# A nanobody against a MaoC family dehydratase

The target is a MaoC family dehydratase from Lichenihabitans.

Target sequence: MFFEDVVVGETVQFGSHLFTAEEIVAFASRYDPQSFHMDEEAARTGPFGRLAASGWHTAAIWMKLNVAARQAEEGSGPMQVGPSPGFKSLKWIVPVFAGDTLSFASCVTGKRVTSKPDWGLVFSHCTGHKADGTVAFSFEGCVLWRRRPAADLTVSDLRIPSGS

Starting nanobody, numbered sequentially like the target: QVQLVESGGGLVQAGGSLRLSCGASGTDFGPSESGWYRQASGKQRELVASILGPSKINYADSVKGRFTISRDNAKNTVYLQMNSLKPEDTAVYYCKAQIQEGTLFKSYWGQGTQVTVSS

The structures and outcomes below are a model's predictions, plausible but never measured.

## CDR3 and the target's Gln13 to Gly15 strand

The first candidate changes binder Leu52 to Phe, Leu104 to Pro and Phe105 to Glu. Leu52 grazes target Gln13, Leu104 rests on target Ala68, and Phe105 covers target Gln13, Phe14 and Gly15, with a backbone hydrogen bond to Phe14. Is complex formation favoured or disfavoured? Disfavoured, the model predicts, and no reliable pose emerges. Trading a ring for a charge and constraining the neighbouring backbone may both disrupt the fit.

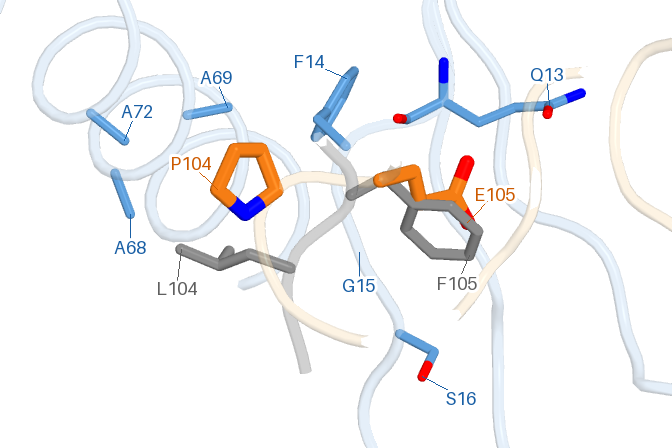
Phe105 to Glu and Leu104 to Pro near target Gln13 to Ser16 and Ala68, with old side chains gray, new ones orange and the target blue. These views use one predicted model apiece and draw its polar contacts as dashes; the text follows the consensus of the predictions, so the two can differ.

Next, binder Gly53 to Pro, in CDR2 with no steady target contact, accompanies Phe105 to Tyr on the strand. Does predicted binding drop? No, it climbs, and this becomes the baseline. Tyr105 keeps the same contacts and Pro53 adds none, so the contacts leave the gain unexplained.

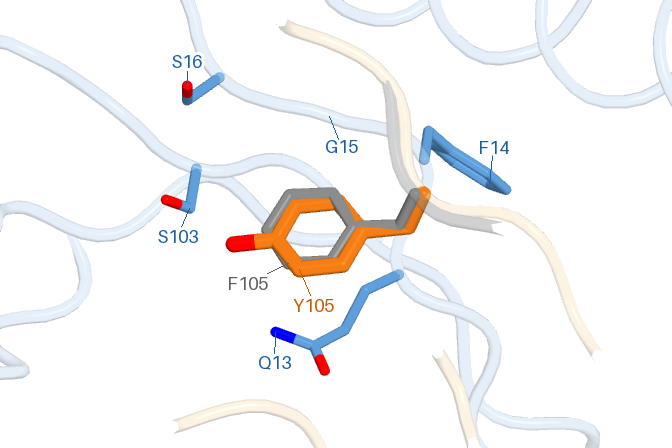
Phe105 to Tyr beside target Gln13, Phe14, Gly15 and Ser16.

## Around the target's Thr11 and Gln13

Binder Glu33 packs on target Thr11 and bonds through its backbone to target Gln13. Binder Gln98 lies against target Val12 and Gln13, bonding to the latter's backbone. Are Glu33 to Leu and Gln98 to Asn together affinity-enhancing, reducing or neutral? Affinity-reducing, by prediction. Leu33 adds packing on Gln13, but Asn98 loses Val12, perhaps through shorter reach. Despite gains elsewhere, the framework also loses contacts with target Val7 and Lys111.

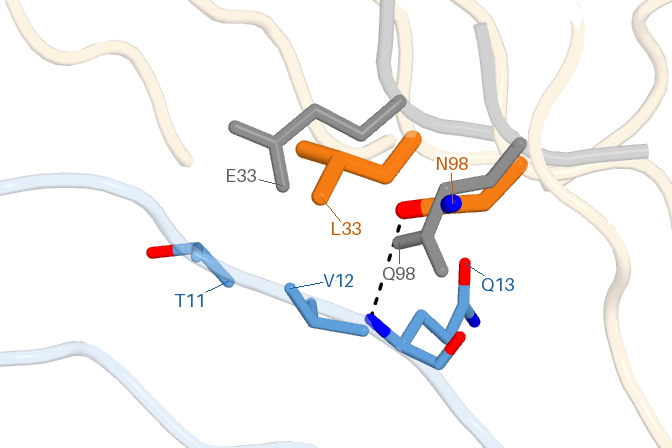
Gln98 to Asn and Glu33 to Leu beside target Thr11, Val12 and Gln13.

How is modelled binding affected by binder Glu33 to Tyr, at that same Thr11 contact, plus Gln100 to Glu, where the old residue brushes target Ser16? Positively, and both mutations are kept. Tyr33 retains Thr11 but loses the Gln13 bond, while Glu100 still only brushes Ser16. Binder Tyr37 and Gln98 gain hydrogen bonds to target Glu10 and the Thr11 backbone, respectively, which may outweigh some lost packing.

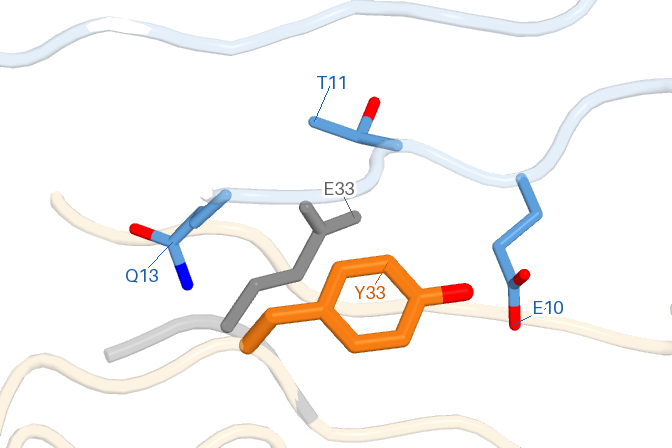
Glu33 to Tyr near target Glu10, Thr11 and Gln13.

## CDR3 beside the target's Ser16

Binder Thr103 bonds backbone to backbone with target Ser16, while Tyr105 covers the strand. Do Thr103 to Val and Tyr105 to Met raise, lower or preserve binding? They lower it sharply in the model. Both backbone bonds survive, but Met105 misses target Gly15. A flat ring probably covers glycine's exposed backbone better than a flexible chain does, though Val103 may share the blame.

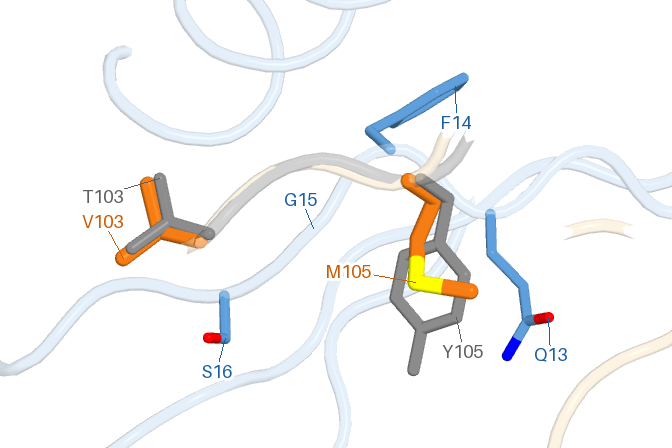
Tyr105 to Met and Thr103 to Val along target Gln13 to Ser16.

Binder Thr103 to Glu revisits the Ser16 contact, alongside Ser107 to Gly, where the backbone bonds to target Glu73. Does the pair favour complex formation? Predicted formation is about the same, and the baseline stays. Both bonds persist, plausibly because neither needs a particular side chain.

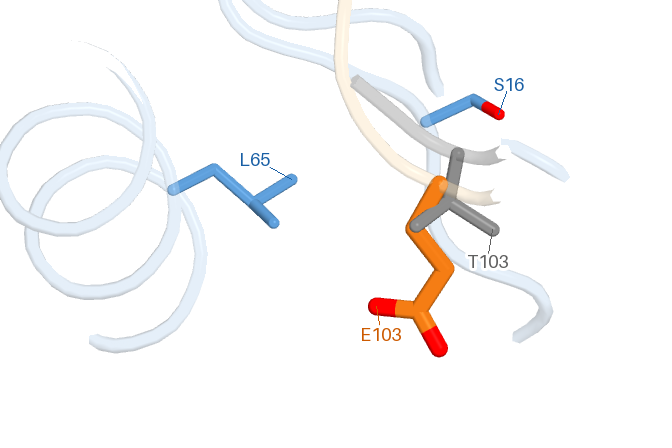
Thr103 to Glu near target Ser16 and Leu65.

## CDR1, CDR2 and the CDR3 contact patch

Neither Phe29 nor Pro31 of the binder's CDR1 touches the target steadily. With Phe29 to Leu and Pro31 to Gly, does binding drop? No, it is predicted to climb, and both join the baseline. Neither new residue makes steady contact, so any benefit is presumably indirect, perhaps through loop shape.

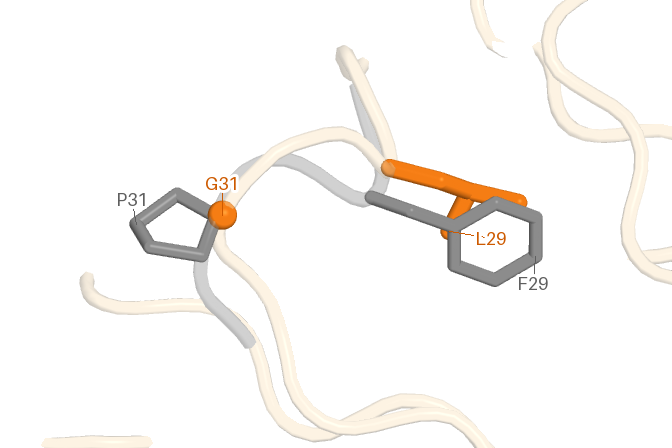
Pro31 to Gly and Phe29 to Leu, with no target residue close enough to draw.

The next candidate carries binder Leu104 to Phe, Tyr105 to Lys and Lys106 to Asn. The old residues touch, respectively, target Ala68, the strand and, faintly, target Glu73. Which way does affinity move? Steeply down, by prediction, with no dependable pose. Losing the ring at 105 is a plausible cause, as is crowding by Phe104.

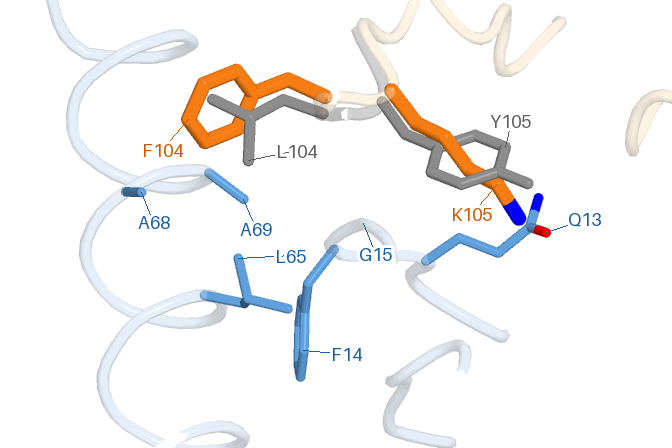
Tyr105 to Lys and Leu104 to Phe, laid onto the earlier pose near target Gln13 to Gly15 and Ala68.

How is binding affected by binder Lys56 to Tyr, at a position without steady contact, plus Tyr105 to Phe on the strand? Very negatively in the model, which cannot place the binder confidently. Phe105 docked in the starting design, so the missing hydroxyl seems an incomplete explanation. Tyr56 or the changed surroundings may matter.

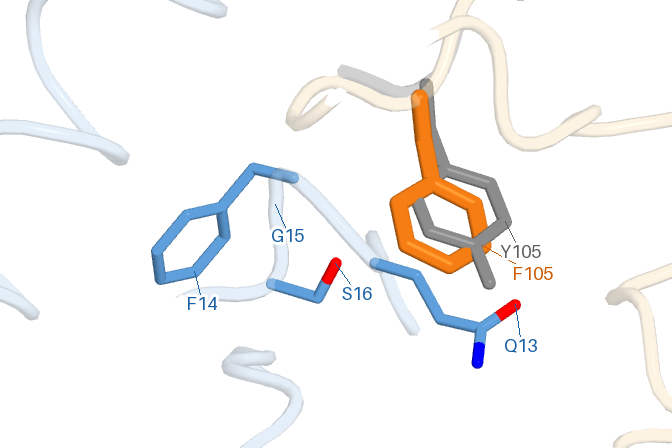
Tyr105 to Phe beside target Gln13 to Ser16.

Binder Ser55 and Lys56 both lack steady target contacts. Do Ser55 to Gly and Lys56 to Asn raise, lower or preserve predicted binding? They lower it. Neither gains a contact, while binder Leu47 leaves target Gly9 and binder Gln98 loses a bond to target Gln13, suggesting a shift transmitted from CDR2.

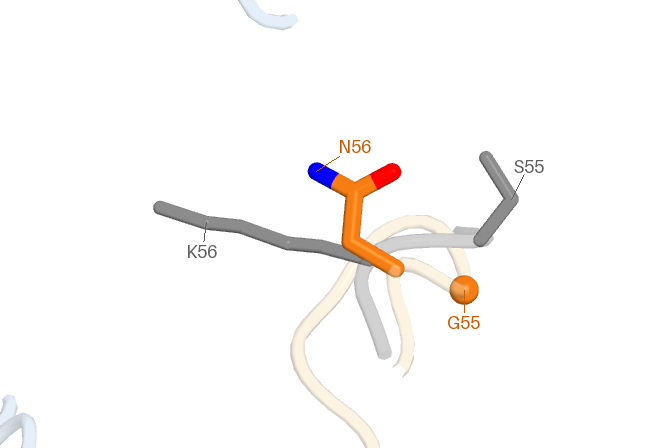
Lys56 to Asn and Ser55 to Gly, with no target residue within drawing range.

## Between the target's strand and Glu73

Binder Ser34 to Met and Ser55 to Gly, both without steady contact beforehand, now accompany Ser107 to Arg, at the backbone bond to target Glu73. Is complex formation favoured? Yes, the model favours it, and all three are carried forward. Met34 and Gly55 add no contact, and binder Gln98 loses a bond to target Gln13. Arg107, however, packs on Glu73, forms a salt bridge with it and bonds to the Gln13 backbone. This link between helix and strand is the likeliest source of the gain.

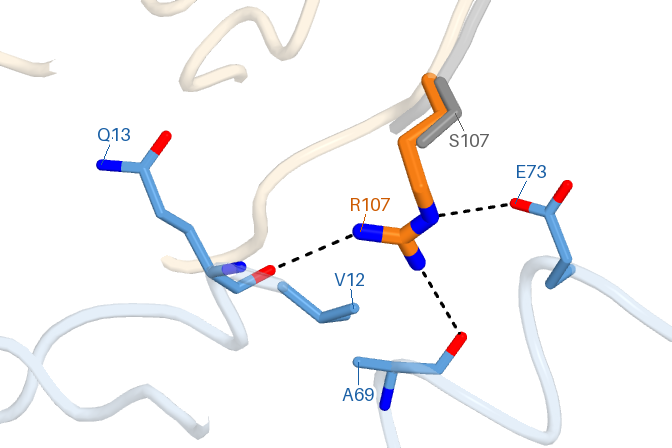
Ser107 to Arg among target Val12, Gln13, Ala69 and Glu73.

Binder Tyr33 now only skims target Glu10, Thr11 and Gln13, while Arg107 forms that link. Does binding drop with Tyr33 to Lys and Arg107 to Thr? Yes, predicted binding plunges, and no convincing pose remains. Threonine lacks arginine's reach and charge, but small residues here docked earlier, so Lys33 may contribute.

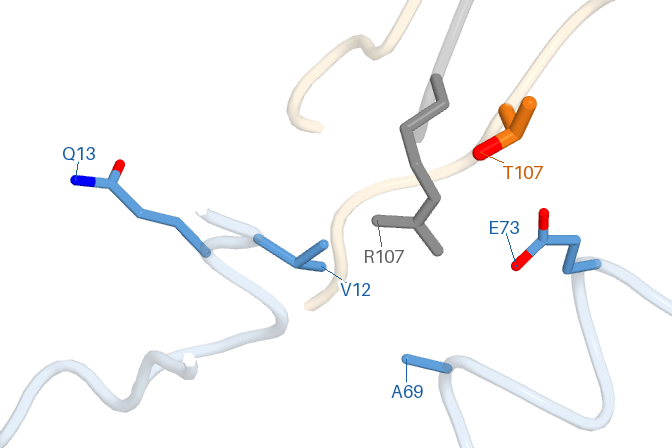
Arg107 to Thr near target Gln13 and Glu73.

## Binder positions facing Thr11 and Gln13

Binder Leu52 packs on target Thr11, near the lightly touching Tyr33. Do Tyr33 to Phe and Leu52 to Trp enhance or reduce affinity, or neither? They reduce predicted affinity greatly. Phe33 only grazes target Gln13, and Trp52 spreads over Thr11 and Gln13. Binder Leu47 loses target Gly9, and binder Glu100 loses the bond it has by now formed to target Ser16. The bulky indole may push the partners out of alignment.

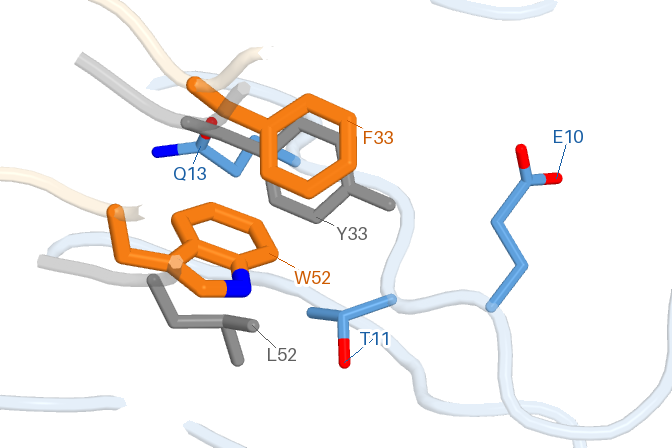
Leu52 to Trp and Tyr33 to Phe beside target Glu10, Thr11 and Gln13.

Binder Pro53 brushes target Gln13, and Gln98 bonds to the backbone of target Thr11 and Gln13. How do Pro53 to His and Gln98 to Tyr affect binding? Very negatively, the model predicts, with no trustworthy pose. Tyrosine probably cannot reproduce the way glutamine's amide meets the strand's backbone.

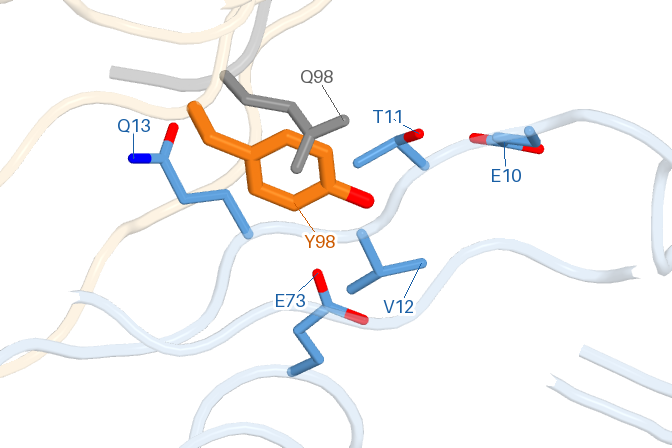
Gln98 to Tyr near target Glu10 to Gln13 and Glu73.

Binder Leu52 to Ala and Glu100 to Ser shorten the residues touching target Thr11 and Ser16, respectively. Is binding raised, lowered or preserved? Lowered, by prediction. Both contacts vanish, probably for lack of reach, although binder Tyr33 now packs on Thr11.

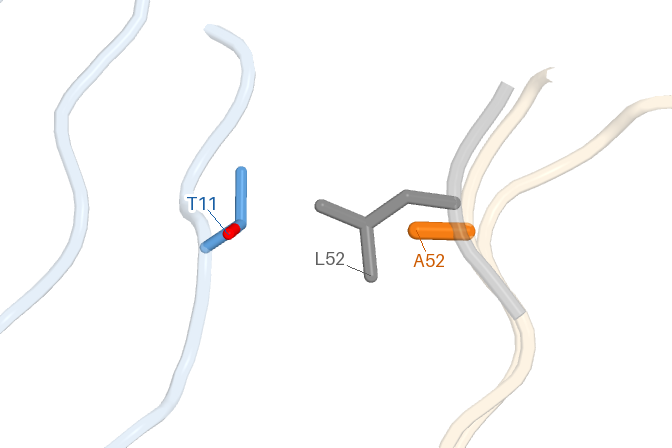
Leu52 to Ala beside target Thr11.

## CDR3 across strand and helix

Binder Tyr105 covers target Gln13 to Gly15, and Arg107 links target Gln13 with Glu73. Do Tyr105 to Leu and Arg107 to Lys favour complex formation? They strongly disfavour it in the model, leaving the pose uncertain. Leucine keeps hydrophobicity without the flat ring, and lysine keeps charge without arginine's branched hydrogen-bonding group, so either loss could matter.

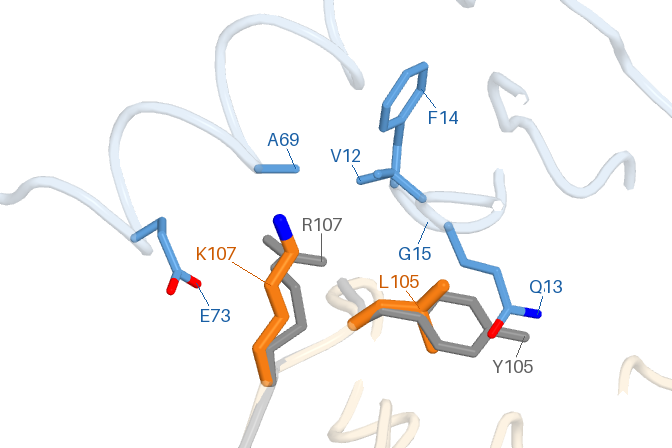
Tyr105 to Leu and Arg107 to Lys, laid onto the earlier pose near target Val12 to Gly15 and Glu73.

## What the target wants

The best design is the baseline carrying Leu29, Gly31, Tyr33, Met34, Pro53, Gly55, Glu100, Tyr105 and Arg107. It has a confidently modelled interface and is predicted to bind far better than the start.

Its sequence: QVQLVESGGGLVQAGGSLRLSCGASGTDLGGSYMGWYRQASGKQRELVASILPPGKINYADSVKGRFTISRDNAKNTVYLQMNSLKPEDTAVYYCKAQIEEGTLYKRYWGQGTQVTVSS

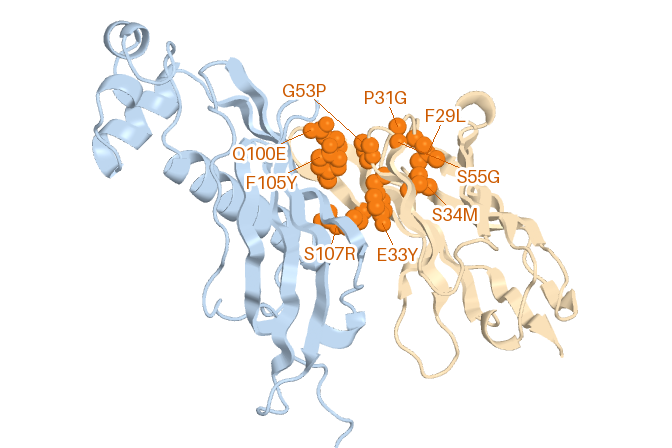
The final complex, with the target pale blue, the binder pale orange and side chains differing from the start as orange spheres.

The predictions favour a CDR3 that follows the target's strand: an aromatic ring, preferably Tyr, at binder position 105 over Gln13 to Gly15, Gln98 bonding to the Thr11 and Gln13 backbone, and Arg107 reaching both Gln13 and Glu73. Binder Leu104 meets target Ala68, while Glu100 and the backbone at 103 hold target Ser16.

Outside CDR3, they favour a medium hydrophobic residue at binder position 52 against target Thr11. The unmutated Tyr37, Gln44, Leu47 and Lys96 add contacts around target Glu4, Val7, Gly9, Glu10 and Lys111, including a salt bridge from Lys96 to Glu10.

They argue against non-aromatic residues at 105, replacing Gln98 or Arg107, and much larger or smaller residues at 52. Because every candidate combines mutations, these preferences remain inferences about individual positions.